# Mutations in a minibinder against ribosome-binding factor A

The target is ribosome-binding factor A from a Chloroflexota bacterium.

Target sequence: MSYRPQKIAAQLARELGQILAHEVSDPRLQQLIITRVTVSGDLKHARVLYGAPGSMADGQRLQATVSNAAGFLRHRVGQVMRIKLVPILDFRPDRGYWEGMDTVELLAQLESDAEPGDG

Starting binder sequence: SKFEERARIIKILKENYPALYRLYTRLRSIGEEIEESADELFDEAVKIMKEDGVDDETINKIRKLFERAKRRGIPSRIFLIEALILYAARRA

Predicted starting complex, target first:
Amino acid sequence: MSYRPQKIAAQLARELGQILAHEVSDPRLQQLIITRVTVSGDLKHARVLYGAPGSMADGQRLQATVSNAAGFLRHRVGQVMRIKLVPILDFRPDRGYWEGMDTVELLAQLESDAEPGDG
Amino acid sequence: SKFEERARIIKILKENYPALYRLYTRLRSIGEEIEESADELFDEAVKIMKEDGVDDETINKIRKLFERAKRRGIPSRIFLIEALILYAARRA
């Protein structure tokens, strides 16, 4: 039962989600979805997995953009969470996010097949 | 662009489906849910879907896709975000 890294990871995910949604004007970053955060045992590093609109290739191309913002995001997280040691944020695209897009796309097809004319 | 189209759909959600929009914003802000199960989150989402008038047939379709997404390791929060966007997009 890992007490501190898991609590920090959950709080990072929450605070990053809020900062991206409300404090960033670049729509590519604003619509970024944090799917998972893991924090190293020494609390110095956090891997932040993300999804984004579009293809997996689009999400991979965003990695440079979000990494360029990582310092700003780390600073804001430190202010909101009021912690002295903020983990270095390592943003990576989450392949599982895009693999799940087939599931969501099937929902769209099912709704299309089910008489959309009533609506 | 993809981001502009999605922003339009989110605005439709905000303007026409207030309970679903509140769920959407909450899901965007929820961290990794260590103590809440995927099934509990989905059941809560179903109550909110009913509040905005999503019918049982649509909910059952979403449930089947939710179970498939779970088997693929997609976090329930992420599945629900995308399902809400898709639901609103169809109504656009």
């Amino acid at each position: 039962m890992s007490y501190r890294p898991q609590k920090i990871a959950a709080q990072l995910a929450r605070e990053l989600g809020q900062i991206l949604a409300h404090e960033v004007s670049d729509p590519r970053l604003q619509q970024l979805i944090i799917t998972r955060v893991t924090v190293s045992g020494d609390l110095k590093h956090a891997r932040v997995l993300y999804g984004a609109p579009g293809s997996m290739a689009d999400g991979q191309r965003l990695q440079a953009t979000v990494s360029n913002a990582a310092g700003f995001l780390r600073h804001r997280v430190g202010q909101v969470m009021r912690i002295k040691l903020v983990p270095i944020l390592d943003f990576r695209p989450d392949r599982g996010y895009w693999e799940g897009m087939d599931t969501v796309e099937l929902l769209a097809q099912l709704e299309s097949d089910a008489e959309p004319g009533d609506g | 662009s993809k981001f502009e189209e999605r922003a339009r759909i989110i605005k439709i959600l905000k303007e026409n489906y207030p309970a679903l929009y509140r769920l959407y914003t909450r899901l965007r802000s929820i961290g990794e849910e260590i103590e809440e199960s995927a099934d509990e989150l989905f059941d809560e989402a179903v109550k909110i879907m009913k509040e905005d008038g999503v019918d049982d047939e649509t909910i059952n379709k979403i449930r089947k896709l939710f179970e498939r997404a779970k088997r693929r390791g997609i976090p329930s929060r992420i599945f629900l975000i995308e399902a809400l966007i898709l639901y609103a997009a169809r109504r656009a």

Every structure and outcome described here is computed, and none rests on a binding measurement.

## E32Q and I34M

With E32Q and I34M in the binder, computed binding goes up. E32 only grazes the target, whereas Q32 hydrogen-bonds to the backbone of target V37, plausibly because an amide can donate a hydrogen bond where a carboxylate cannot. Binder position 34 makes no lasting contact either way, although the mutations are not tested apart. Both enter the baseline.

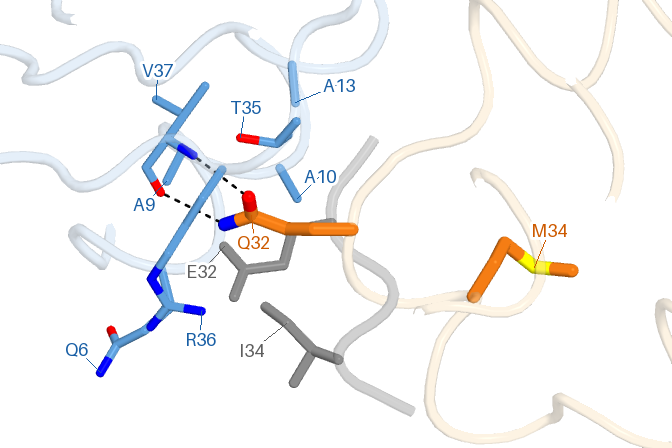
E32Q and I34M near target T35, R36 and V37, with old side chains gray, new ones orange and target residues blue. Throughout, dashed lines are the polar contacts of just the one model drawn; a bond that most other predictions lack is treated as absent in the text.

## S29F and F79I

Pairing S29F with F79I sends computed binding down. The ring of F29 reaches target G17, Q18 and A21, where serine meets only Q18, and binder position 79 stays out of contact. Binder R28 and R72, however, lose their packing on target A21 and T103, which may outweigh the gain. The baseline stands.

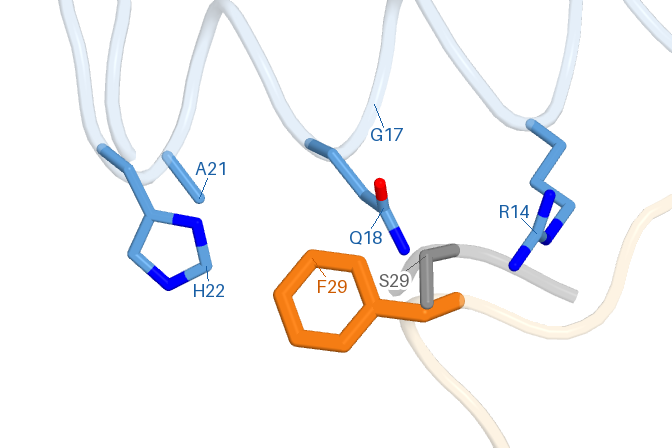
S29F beside target G17, Q18 and A21.

## F3E, A7R and S29E

Computed binding goes down sharply under F3E, A7R and S29E, and no reliable complex is predicted. In the baseline, F3 lies against target P27, R28, Q31, P53 and L62, a broader footing than A7 or S29 has. Replacing that ring with a charge is a likely cause, though not an isolated one. All three are discarded.

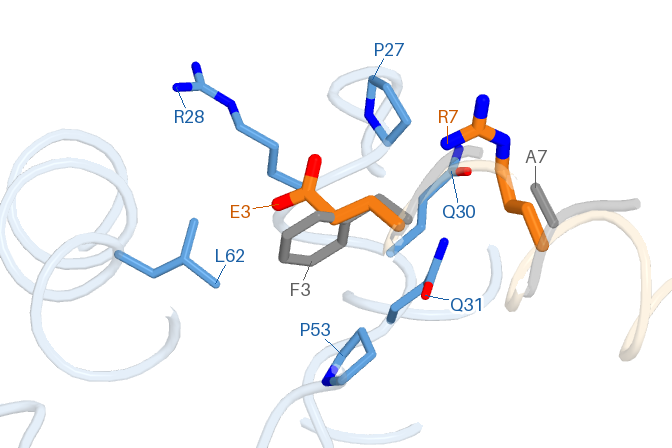
F3E and A7R near target R28, Q31, P53 and L62.

## L65Y and I81V

L65Y with I81V brings computed binding down and leaves the binder's placement uncertain. The original L65 and I81 rest on target L107 and I33, respectively. A bulkier, more polar tyrosine or a shorter valine could each spoil a hydrophobic fit, and neither is kept.

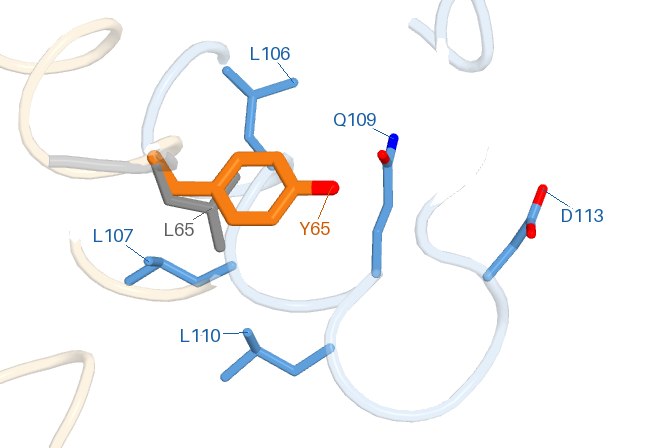
L65Y, laid onto the earlier pose, near target L106, L107 and L110.

## R6G

R6G leaves computed binding essentially unchanged. Arginine in the binder's first helix packs against target Q31 and P53, while glycine merely brushes P53. That packing appears dispensable, but the baseline keeps R6.

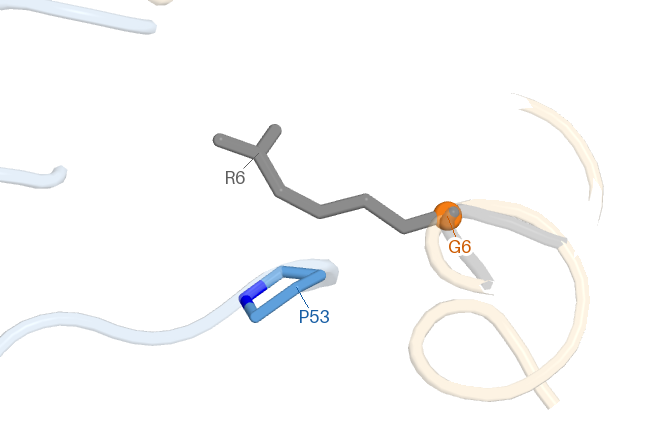
R6G beside target P53, with the old binder laid onto the new pose.

## S29F, I74V and F79I

When S29F and F79I are joined by I74V, computed binding goes up. The binder shifts: I79 now meets target V104, F29 covers target G17, Q18 and A21, and binder K2 and R6 form salt bridges with target E105.

Only I74V separates this design from the earlier pair, yet valine touches the same target residues as isoleucine, G100 and T103. The smaller loop residue may let the binder settle differently. All three mutations are carried forward.

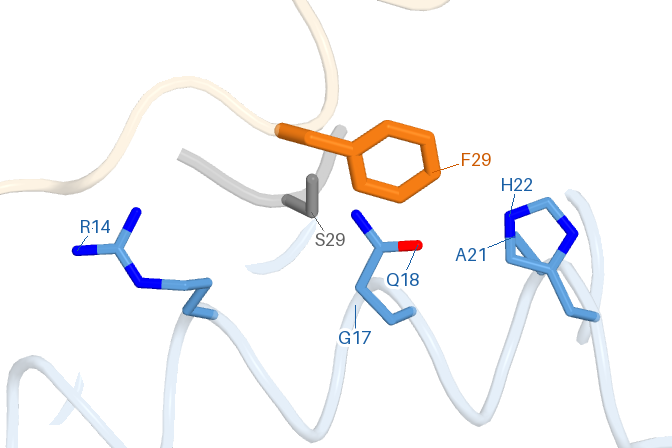
S29F against target G17, Q18 and A21.

## Q32G, V74F and I78S

Together, Q32G, V74F and I78S drive computed binding far down. G32 loses the hydrogen bond to target V37, F74 loses target T103, and S78 retains only Y97 of the target's Y97, G100 and M101. The binder also moves. Lost hydrophobic packing probably contributes, but the effects cannot be separated, and the design is set aside.

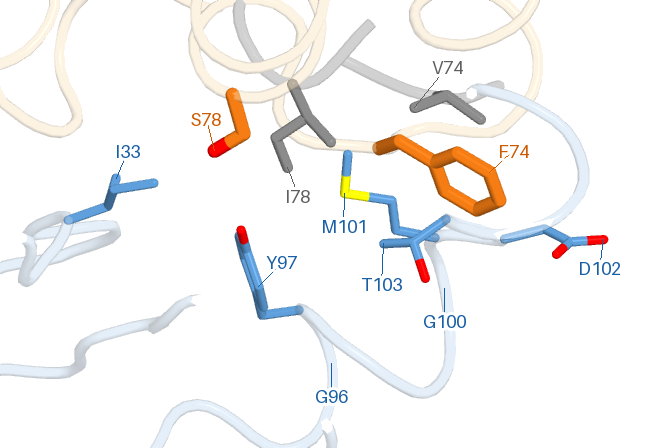
V74F and I78S near target Y97, G100, M101 and T103.

## R6F, V74N and I78L

Computed binding goes down steeply with R6F, V74N and I78L, and the prediction yields no dependable pose. R6F removes the salt bridge to target E105, while the other two replace β-branched residues that lie against target G100. This helix surface may be sensitive to both shape and polarity. The baseline is retained.

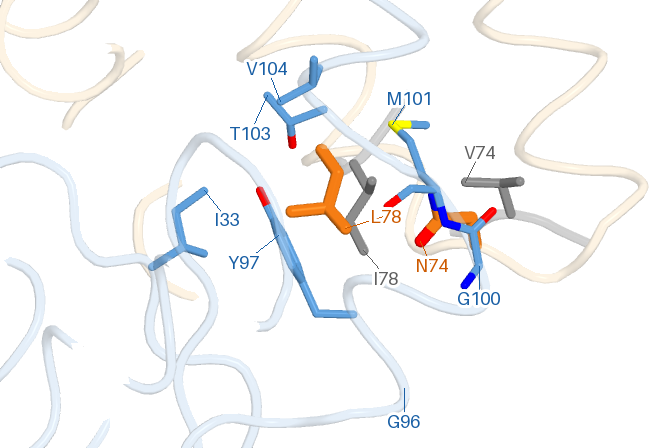
I78L and V74N near target Y97, G100 and T103.

## S1D and Q32G

For S1D with Q32G, computed binding holds roughly level. The binder's first residue has no stable contact in either form, and G32 gives up both the packing on target R36 and the hydrogen bond to target V37. Those contacts therefore seem inessential in this setting. Neither mutation is adopted.

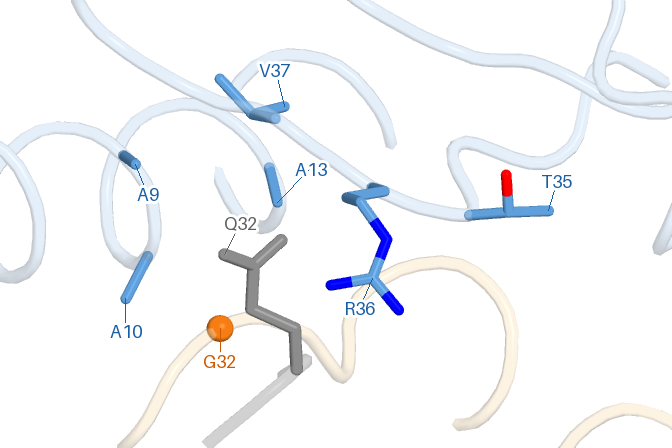
Q32G near target A10, R36 and V37.

## F3R

F3R alone takes computed binding down. Phenylalanine packs on target R28, P53 and D58, whereas arginine keeps only D58, with which it forms a salt bridge. Binder R6 also loses its bridge to target E105. An ion pair seems a poor substitute for the ring's broad packing, so F3 stays.

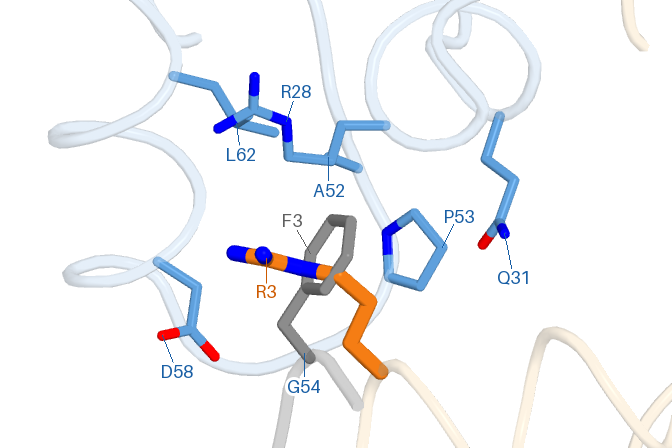
F3R among target R28, P53 and D58.

## Q32G and R77P

Under Q32G and R77P, computed binding goes down. G32 again loses its bond to target V37, and P77 drops arginine's hydrogen bond to the backbone of target I34. Since Q32G is tolerated alongside S1D, suspicion falls on proline, which cannot donate a hydrogen bond and may distort the binder's fifth helix. Both are left behind.

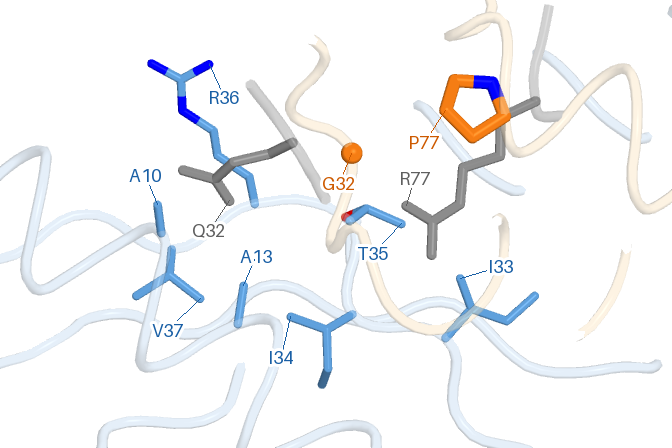
Q32G and R77P along target I34, T35 and V37.

## E82G

With E82G, computed binding goes up by a large margin. Binder E82 lies against target M101 and V104, close to the like charge of target E105, while glycine makes only faint contact with the first two. Relief of repulsion or crowding is the probable explanation. Binder F3 also gains target A52 and L62, although the K2 and R6 bridges to target E105 disappear. This design becomes the baseline.

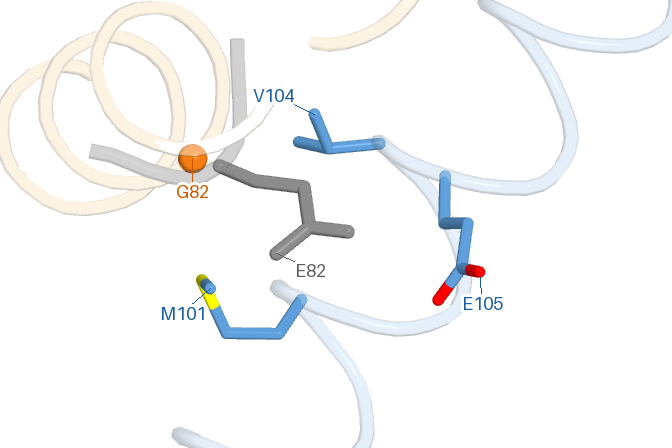
E82G facing target M101, V104 and E105.

## L65E

Computed binding goes far down when L65E is introduced. Leucine in the binder's fourth helix covers target V104, L107 and A108, but glutamate reaches only A108. A carboxylate is presumably ill suited to this hydrophobic patch, and L65 is preserved.

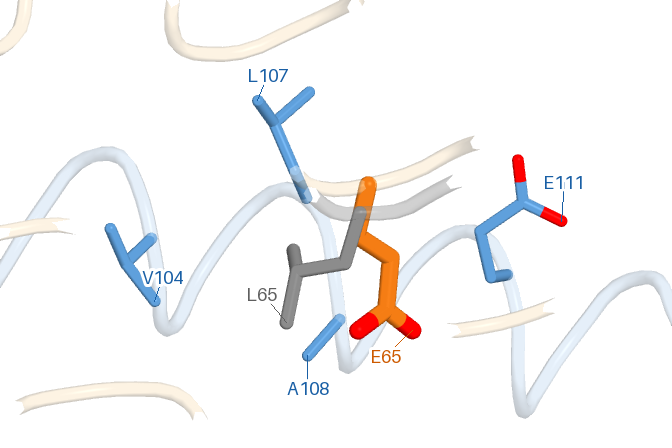
L65E facing target V104, L107 and A108.

## V74T

The mutation V74T moves computed binding down. Threonine keeps the contact with target G100 but loses target T103. Because it resembles valine in shape, with a hydroxyl replacing one methyl, the result suggests a preference for nonpolar packing here. Valine remains.

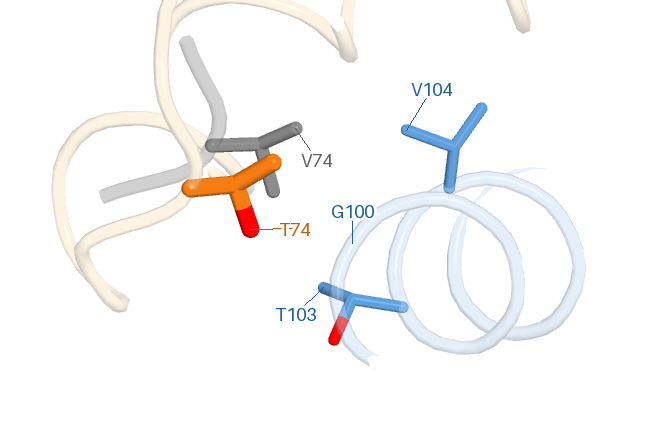
V74T beside target G100 and T103.

## R6F and R77Q

R6F combined with R77Q makes no appreciable difference to computed binding. F6 keeps target P53 but loses Q31, while Q77 preserves the hydrogen bond to the target's I34 backbone and adds packing on T35. A neutral amide can apparently serve in arginine's place. The baseline does not change.

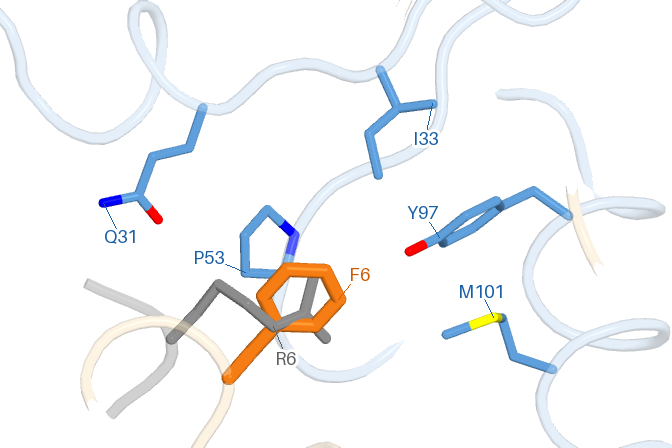
R6F near target Q31 and P53.

## R28K and R77Q

Computed binding goes up with R28K and R77Q. Like the arginine it replaces, binder K28 bonds to the backbone of target Q30 and packs on I33. It loses a bond to target L32 but gains Q31 packing and a backbone-to-backbone hydrogen bond with target I34, to which Q77 also bonds.

The same new contacts appear in the preceding design with R28 in place, so they do not fully explain the gain. Both mutations join the baseline.

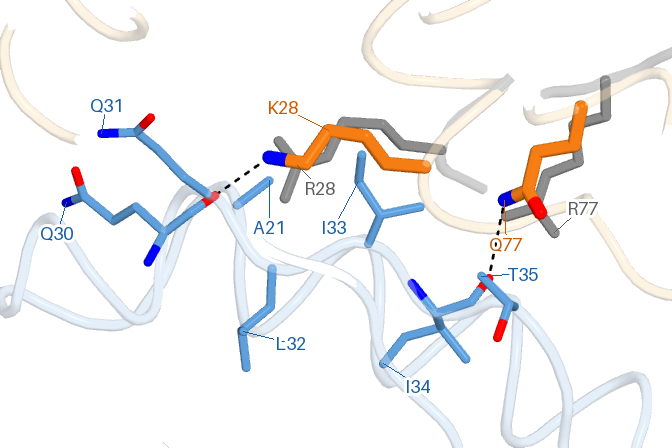
R28K and R77Q along target Q30, Q31, I33 and I34.

## E33D

After E33D, computed binding stays about where it was. The shorter aspartate loses the packing on target A10 and the salt bridge to target R14, while binder Q32 exchanges its bond to target V37 for a backbone bond with T35. Either the exchange compensates or the bridge contributes little. E33 is kept.

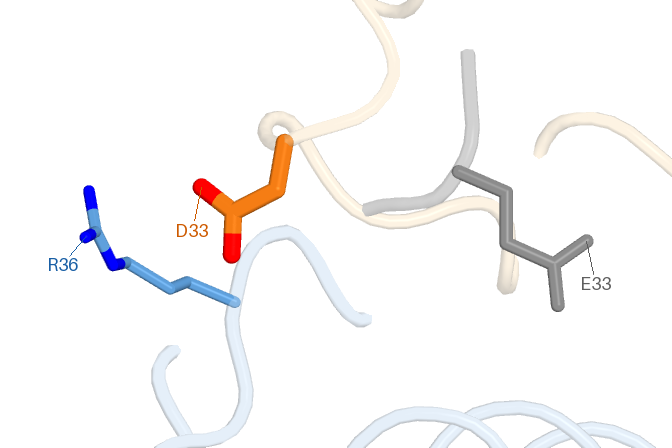
E33D with target R36, the old binder laid onto the new pose.

## F3Y and I81M

F3Y and I81M push computed binding down. Y3 leaves the site formed by target R28, Q31, A52, P53 and L62 for G54, S55, W98 and D102, hydrogen-bonding to the last. M81 still rests on target I33. The relocation suggests that the hydroxyl fits the original site poorly, though methionine may share responsibility. Neither is taken forward.

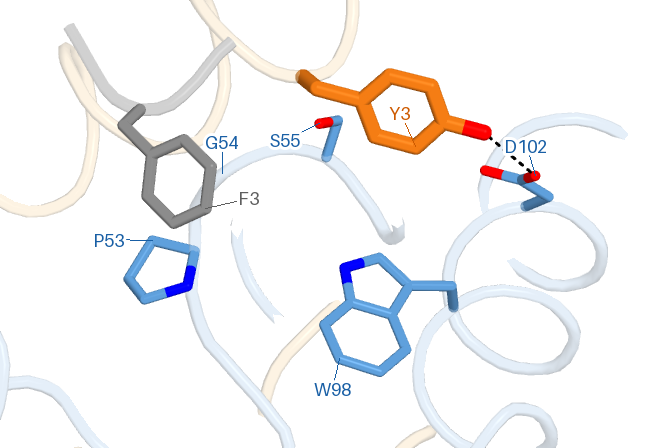
F3Y near target G54, W98 and D102, with the old binder laid onto the new pose.

## L65Y and A69P

With L65Y and A69P, computed binding goes down markedly, and no trustworthy pose emerges. L65 packs on target V104, L107 and A108, which A69 only skirts. Tyrosine may be too bulky for this patch, and proline may disrupt the binder's fourth helix. Both are rejected.

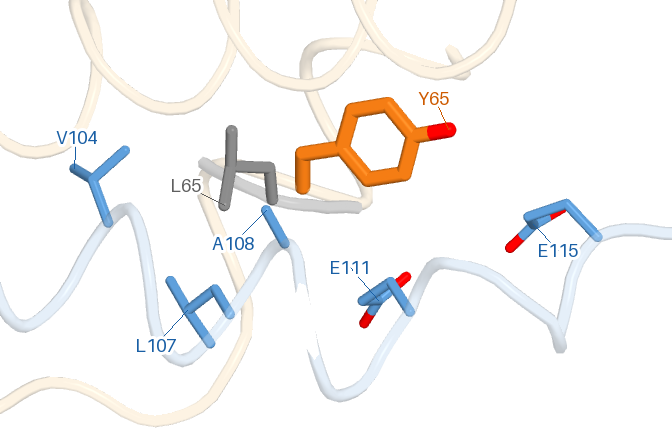
L65Y near target V104, L107 and A108.

## The final design and what the predictions favor

The best design carries R28K, S29F, E32Q, I34M, I74V, R77Q, F79I and E82G. Its computed binding is far above that of the start, and its interface is predicted with confidence.

Final binder sequence: SKFEERARIIKILKENYPALYRLYTRLKFIGQEMEESADELFDEAVKIMKEDGVDDETINKIRKLFERAKRRGVPSQIILIGALILYAARRA

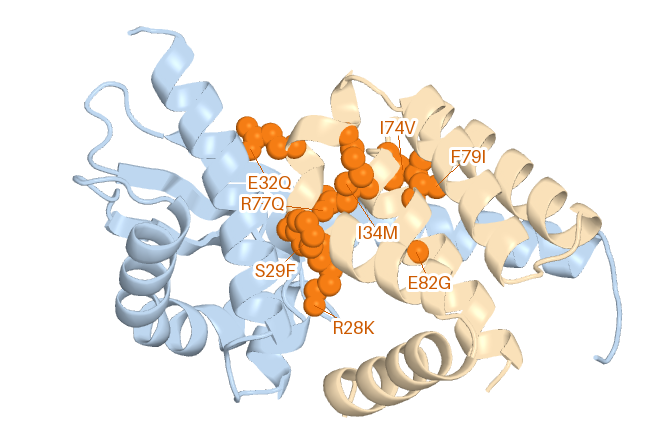
The final complex, with the target pale blue, the binder pale orange and side chains that differ from the start as orange spheres.

The predictions favor nonpolar packing on the target helix spanning Y97 to A108: leucine at binder position 65, valine at 74, and isoleucine at 78 and 79, although those two are never varied alone. Glycine is strongly preferred to glutamate at binder position 82, near target E105. A second anchor is binder F3, whose ring lies among target Q31, P53 and L62.

Along the target strand from I33 to V37, the favored design offers hydrogen bonds to the backbone through K28, Q32 and Q77, with I81 packing on target I33. Binder positions 6, 32 and 33 appear comparatively tolerant. The predictions argue against charge at binder positions 3 and 65 and a polar residue at 74. Less certainly, because they occur only in combinations, they also disfavor tyrosine at 3 or 65 and proline in the contacting helices.